The binder, an antibody Fv, covered a mostly helical surface of an HPr domain-containing protein from Bacillota. Exposed isoleucine, methionine and phenylalanine side chains lay there among small residues, bordered by a more polar strand and loop. Every structure and binding outcome described here was computed rather than measured.

Target sequence: MKTVQVYLNSIQKVNSFSHELEQFDNDFDLVSGRYIVDAKSVMGIFSLDLNEPTTLNIHATDSEMGPILEAIKPYIVSEDPK

Starting binder: VH: QVQLQESGPGLVKPSETLSLTCTVSGFSVSDGLLHWVRQAPGKGLEWLGVILSDGRTLYNTPFTSRLTISVDTSKNQFSLKLSSVTAADTAVYYCARLDQIHPPHWGQGTLVTVSS VL: EIVLTQSPDFQSVTPKEKVTITCRASQSVRKFLHWYQQKPDQSPKLLIKHASTLESGIPSRFSGSGSGTDFTLTINSLEAEDAATYYCQQDSSLTLTFGQGTKLEIK

Residues are numbered sequentially along each chain, without an antibody numbering scheme. Binder residues are marked heavy-chain or light-chain. Each variant was built on the running best, initially the starting binder, and compared with it.

## Variant 1: heavy-chain I101D

Heavy-chain I101, in CDR-H3, rested against target Y35 and S47. Given I101D, the binder was predicted to bind far worse. No reliable bound arrangement emerged, and the substitution was dropped. Aspartate probably suited this spot poorly because it offers little nonpolar surface and is costly to pull out of water.

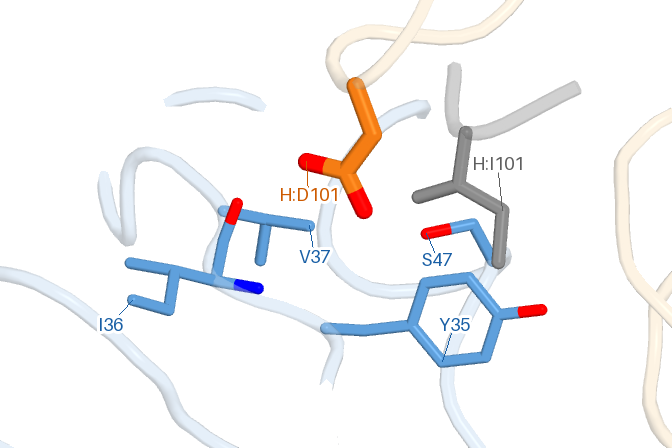
Heavy-chain I101D near target Y35, V37 and S47, with the old side chain gray, the new one orange and target residues blue. The close-ups each come from a single predicted structure, whose polar contacts are dashed; the discussion ignores those that don't recur across predictions.

## Variant 2: light-chain R30S and F32Y

In CDR-L1, light-chain R30 formed a salt bridge with target E22 and a hydrogen bond to the target K40 backbone, while light-chain F32 lay against target K40 and S41. Once R30S and F32Y were introduced, predicted binding became neither appreciably tighter nor weaker. The serine held no steady contact, but the tyrosine still touched target S41 and hydrogen-bonded to target D38, perhaps offsetting the loss. Neither was kept.

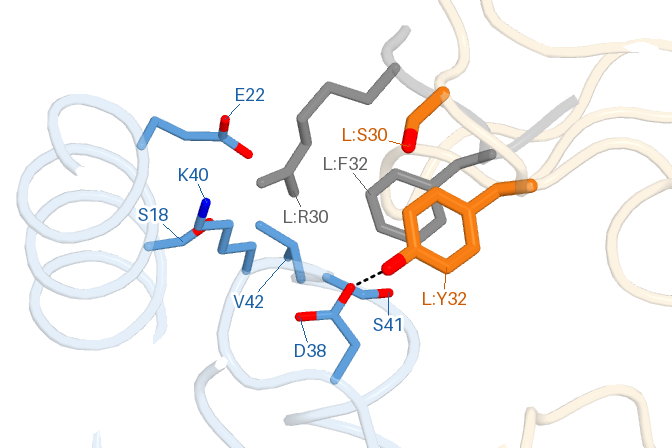
Light-chain R30S and F32Y with target E22, D38, K40 and S41.

## Variant 3: heavy-chain L33Q, light-chain R30F and S92T

Heavy-chain L33, in CDR-H1, contacted target F46 and S47. Light-chain R30 paired with target E22, and light-chain S92, in CDR-L3, grazed target V42. The computed consequence of L33Q, R30F and S92T was a loss in binding, and they were discarded. The binder could not be placed with confidence. A polar glutamine beside target F46 was a plausible cause, though no substitution was isolated.

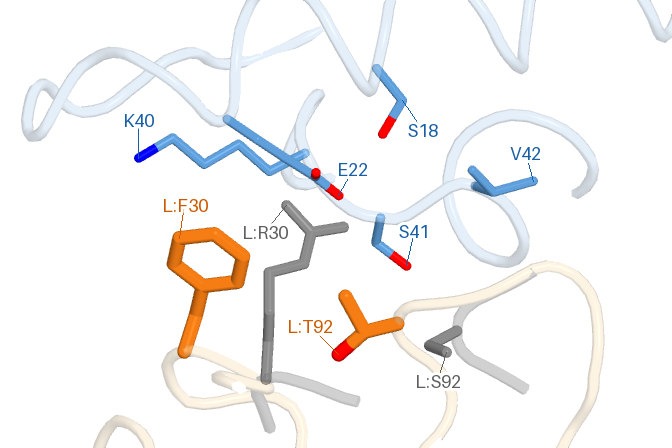
Light-chain R30F and S92T with target E22, K40 and V42.

## Variant 4: heavy-chain Q100E, light-chain S92L

Heavy-chain Q100 hydrogen-bonded to target S41, lay over target M43 and G44, and bonded to target S47 through its backbone. Light-chain S92 only brushed target V42. With Q100E and S92L, the variant was predicted to bind more strongly than the running best, and replaced it.

The glutamate lost the bond to target S41, and the leucine still hardly reached target V42. Heavy-chain L33 gained contact with target M43, while some light-chain packing disappeared. These contacts did not clearly explain the gain.

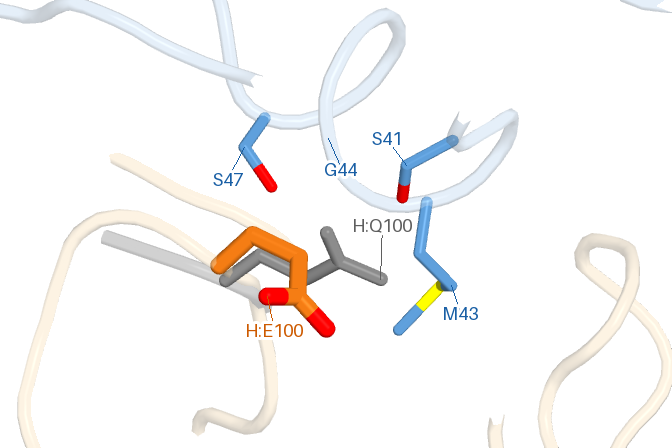
Heavy-chain Q100E with target S41, M43, G44 and S47.

## Variant 5: heavy-chain E100Q, light-chain F32N and L94A

Heavy-chain E100 covered target M43 and G44, light-chain F32 touched target S41, and light-chain L94 now met target M43 and F46. Given E100Q, F32N and L94A, the binder was expected to bind better, and all three were carried forward.

The glutamine regained its hydrogen bond to target S41, the asparagine made one to target D38, and the alanine skimmed target V42 and M43. The light-chain D91 backbone also bonded to target S41, and light-chain R30 switched its salt bridge from target E22 to D27. Smaller side chains may have let the light chain settle against this polar edge, but the credit belonged to the set.

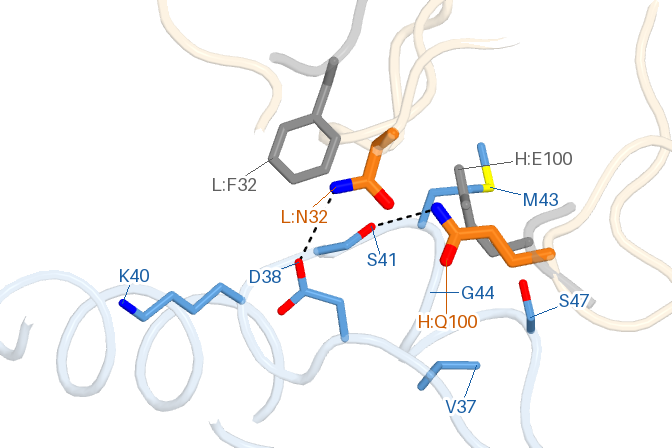
Heavy-chain E100Q and light-chain F32N with target D38, S41, G44 and S47.

## Variant 6: heavy-chain D99L, light-chain R30Y and S93M

Heavy-chain D99 touched target S47, light-chain R30 formed salt bridges with target D27 and D38, and light-chain S93 grazed target V42 and M43. Once D99L, R30Y and S93M were introduced, predicted binding became much weaker, and the set was rejected. No trustworthy complex was obtained. Tyrosine cannot supply arginine's positive charge, but either of the other substitutions could also have been responsible.

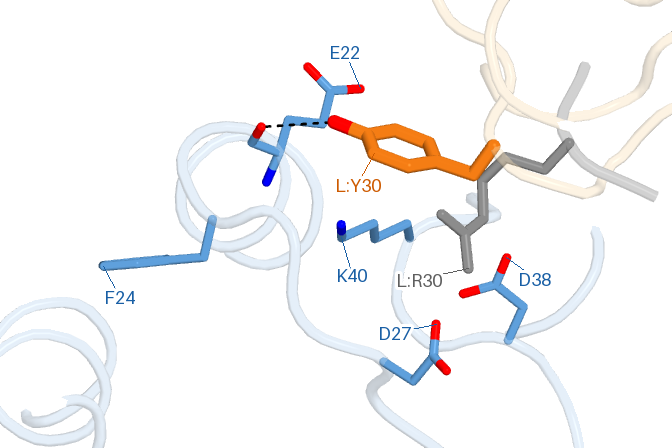
Light-chain R30Y with target D27, D38 and K40.

## Variant 7: light-chain N32R

Light-chain N32 hydrogen-bonded to target D38. The modelled effect of N32R on complex formation was negligible, and asparagine stayed. The arginine found no stable partner despite the nearby aspartate, which suggested that the original hydrogen bond was dispensable. A long, flexible side chain may remain in solvent even when an opposite charge is close.

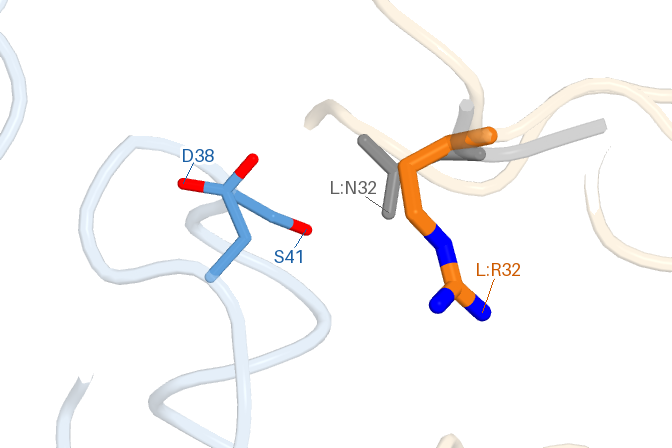
Light-chain N32R with target D38 and S41.

## Variant 8: heavy-chain I101M

Heavy-chain I101 still sat against target Y35 and S47. The I101M variant was predicted to bind far less strongly than the running best and was set aside. Methionine kept those contacts and also reached target L48, so lost contact did not explain the result. The site may prefer isoleucine's compact, branched shape, which gives up less freedom on binding.

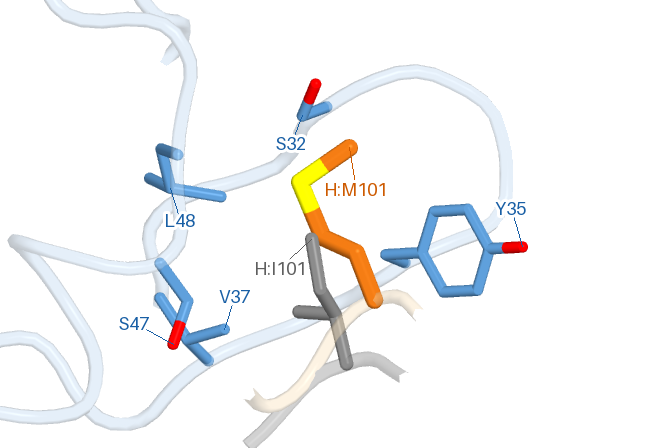
Heavy-chain I101M with target Y35, S47 and L48.

## Variant 9: heavy-chain R56M and Q100E, light-chain L92S

Heavy-chain R56, in CDR-H2, leaned on target I11, and heavy-chain Q100 hydrogen-bonded to target S41. Light-chain L92 by now pressed against target S41, with backbone hydrogen bonds to target S41 and V42. Given R56M, Q100E and L92S, the binder was predicted to bind worse, so the running best stood.

Methionine kept the contact with target I11, but the glutamate and serine both lost hold of target S41. Loosening the network around that residue was a possible cause.

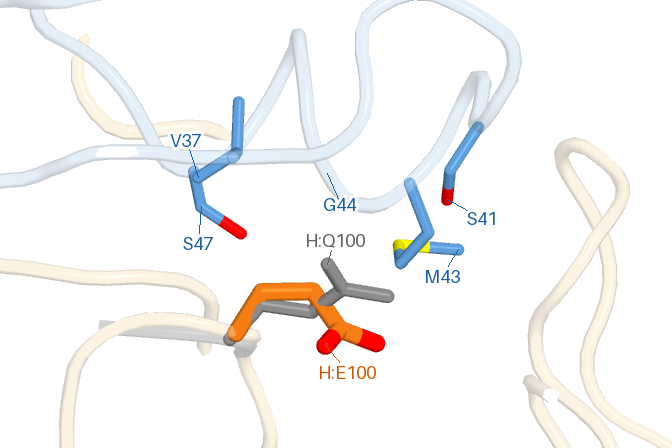
Heavy-chain Q100E with target S41, G44 and S47.

## Variant 10: light-chain D91G

Light-chain D91 lay against target M43 and hydrogen-bonded to target S41 through its backbone. Once D91G was introduced, the binder became weaker in the prediction, and aspartate was retained. Glycine preserved the backbone bond but lost the contact with target M43. The side chain probably contributed packing, and glycine may also have made the loop more flexible.

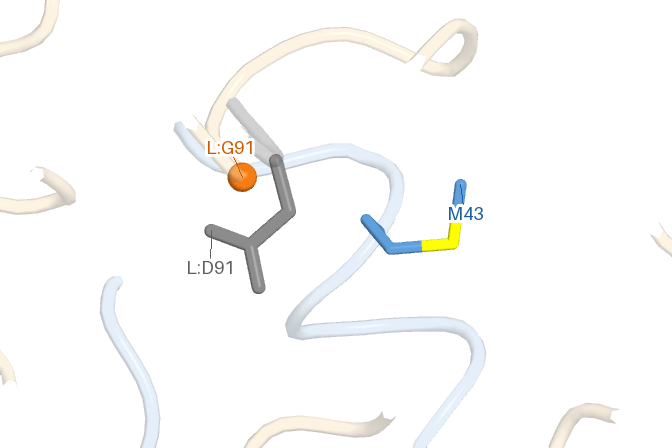
Light-chain D91G with target M43.

## Variant 11: light-chain N32D and S93T

Light-chain N32 bonded to target D38, while light-chain S93 sat at the fringe of target V42 and M43. For predicted complex formation, N32D and S93T made little difference, and neither was adopted. The aspartate hydrogen-bonded to target S41 instead, and the threonine stayed peripheral. The new bond may have balanced losses elsewhere, including the salt bridge from light-chain R30 to target D27.

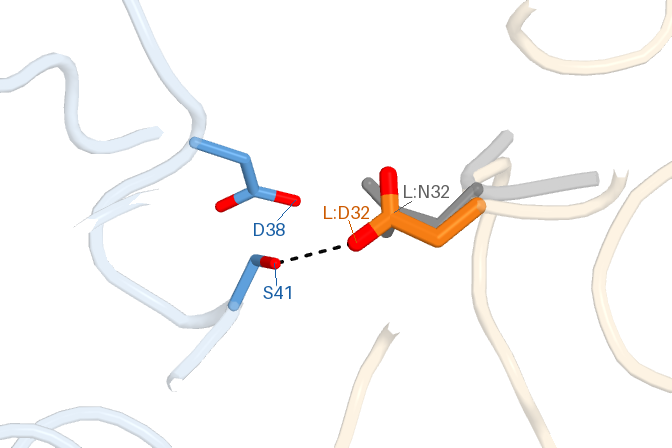
Light-chain N32D with target D38 and S41.

## Variant 12: light-chain L92G and S93T

Light-chain L92 held target S41 and V42 through its backbone, and light-chain S93 scarcely met target V42 and M43. With L92G and S93T, the variant was computed to bind about as strongly as the running best, which stayed in place. Glycine lost those bonds, but the threonine backbone bonded to that of target M43, and light-chain A94 settled against target V42. The loop apparently traded one grip for another.

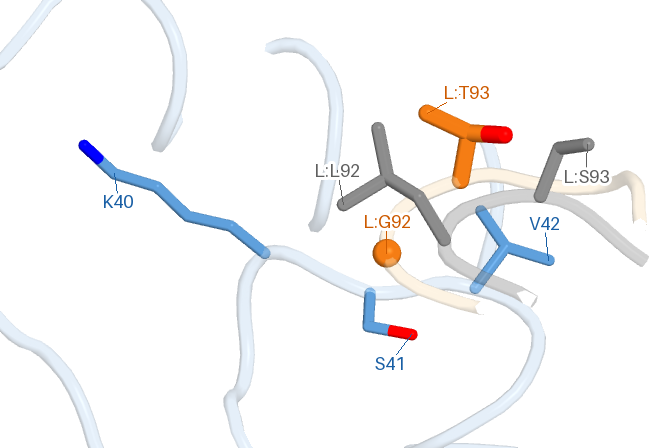
Light-chain L92G and S93T with target K40, S41 and V42.

## Variant 13: heavy-chain I101F, light-chain N32Y and L92G

Heavy-chain I101 contacted target Y35 and S47, light-chain N32 bonded to target D38, and light-chain L92 engaged target S41 and V42. Given I101F, N32Y and L92G, the binder was expected to bind far worse, and none was kept.

Phenylalanine additionally reached target V37 and L48, tyrosine kept the bond to target D38, and glycine lost the backbone bonds. The same light-chain residues had been tolerated in other combinations, so suspicion fell on the phenylalanine, whose ring may have fitted poorly despite touching more.

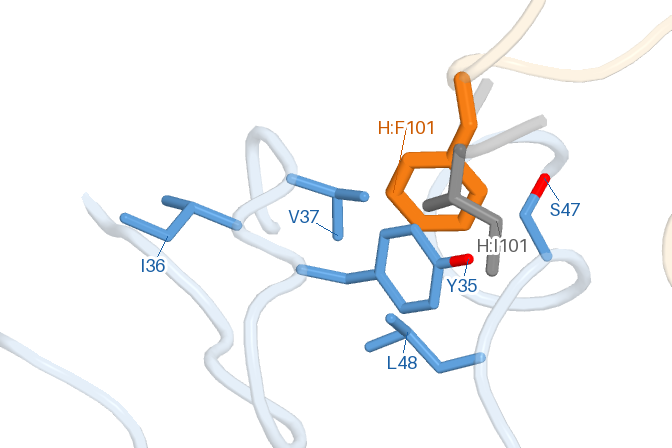
Heavy-chain I101F with target Y35, V37, S47 and L48.

## Variant 14: heavy-chain R56M

Heavy-chain R56 rested on target I11 without forming a salt bridge. Once R56M was introduced alone, predicted binding became tighter, and this variant became the running best. Methionine touched the same residue, so the likely benefit was an uncharged side chain beside a hydrophobic one. By inference, the loss in variant 9 arose from the accompanying substitutions.

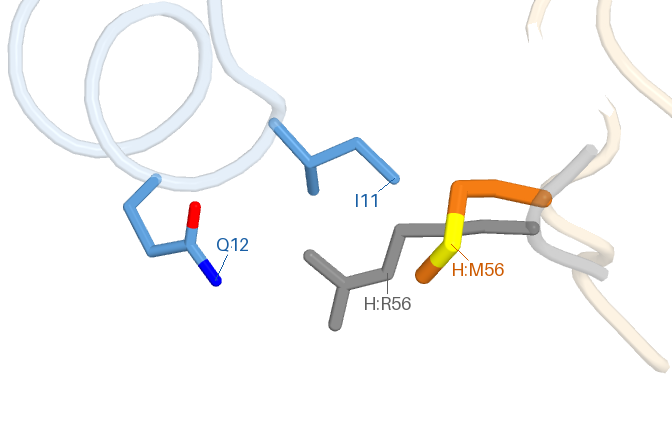
Heavy-chain R56M with target I11 and Q12.

## Variant 15: heavy-chain Q100S, light-chain R30I

Heavy-chain Q100 bonded to target S41 and covered target G44, while light-chain R30 paired with target D27 and D38. The predicted consequence of Q100S and R30I was a large loss in binding, and both were dropped. Serine kept only the backbone bond to target S47, and isoleucine touched only target K40. Shorter reach and missing salt bridges were both plausible causes and could not be separated.

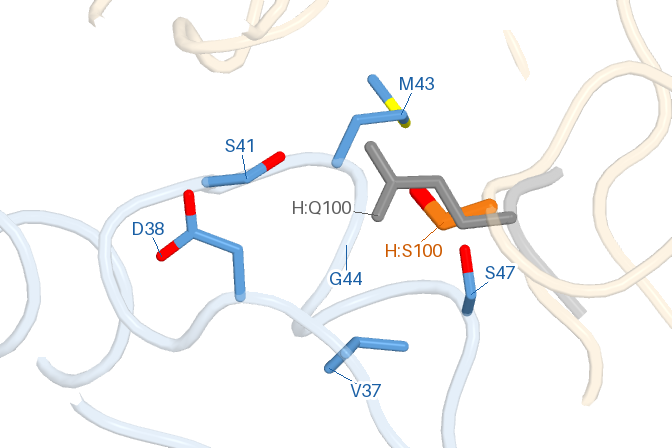
Heavy-chain Q100S with target S41, G44 and S47.

## Variant 16: heavy-chain L33Q and D99S, light-chain R30I

Heavy-chain L33 lay against target F46 and S47, heavy-chain D99 touched target S47, and light-chain R30 bridged target D27 and D38. With L33Q, D99S and R30I, the variant was predicted to bind far less strongly than the running best and was rejected. Its placement was too uncertain to read contacts from. Giving up hydrophobic packing and charge pairing together may have been too costly.

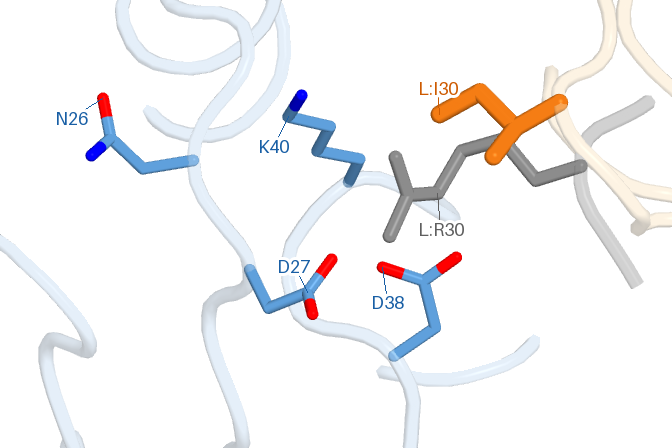
Light-chain R30I with target D27, D38 and K40.

## What the target wanted

The overall best was variant 14, predicted to bind far better than the start, with a confidently modelled interface. It carried heavy-chain R56M and light-chain F32N, S92L and L94A.

Final binder: VH: QVQLQESGPGLVKPSETLSLTCTVSGFSVSDGLLHWVRQAPGKGLEWLGVILSDGMTLYNTPFTSRLTISVDTSKNQFSLKLSSVTAADTAVYYCARLDQIHPPHWGQGTLVTVSS VL: EIVLTQSPDFQSVTPKEKVTITCRASQSVRKNLHWYQQKPDQSPKLLIKHASTLESGIPSRFSGSGSGTDFTLTINSLEAEDAATYYCQQDLSATLTFGQGTKLEIK

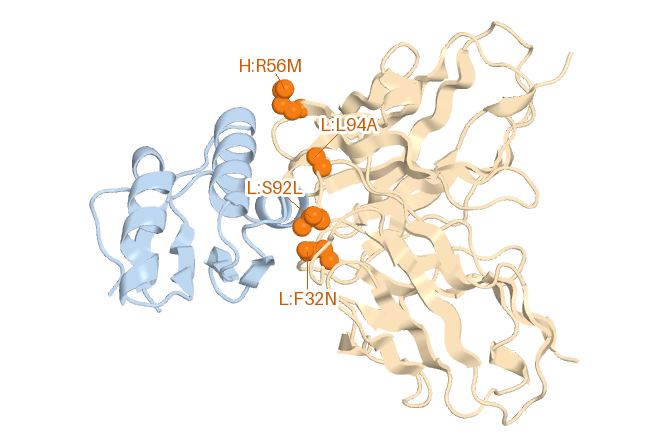
The whole final complex, with the target pale blue, the binder pale orange and side chains that differ from the start as orange spheres.

The predictions favored nonpolar side chains over target I11 and F46, supplied by heavy-chain L33, L52 and M56, and isoleucine at heavy-chain 101 against target Y35 and S47. They favored a long polar side chain at heavy-chain 100, where glutamine reached target S41, and packing on target M43 from light-chain D91 alongside the unvaried light-chain L96. Light-chain R30 suited target D27 and D38 in the final arrangement, although it was never changed alone. Light-chain positions 32, 92 and 93 allowed more variety, with CDR-L3 hydrogen-bonding through its backbone.

The predictions disfavored aspartate, methionine and probably phenylalanine at heavy-chain 101, as well as glycine at light-chain 91. With less certain attribution, they also disfavored combinations that put glutamine at heavy-chain 33, serine at heavy-chain 100 or a hydrophobic residue at light-chain 30, or that replaced heavy-chain D99.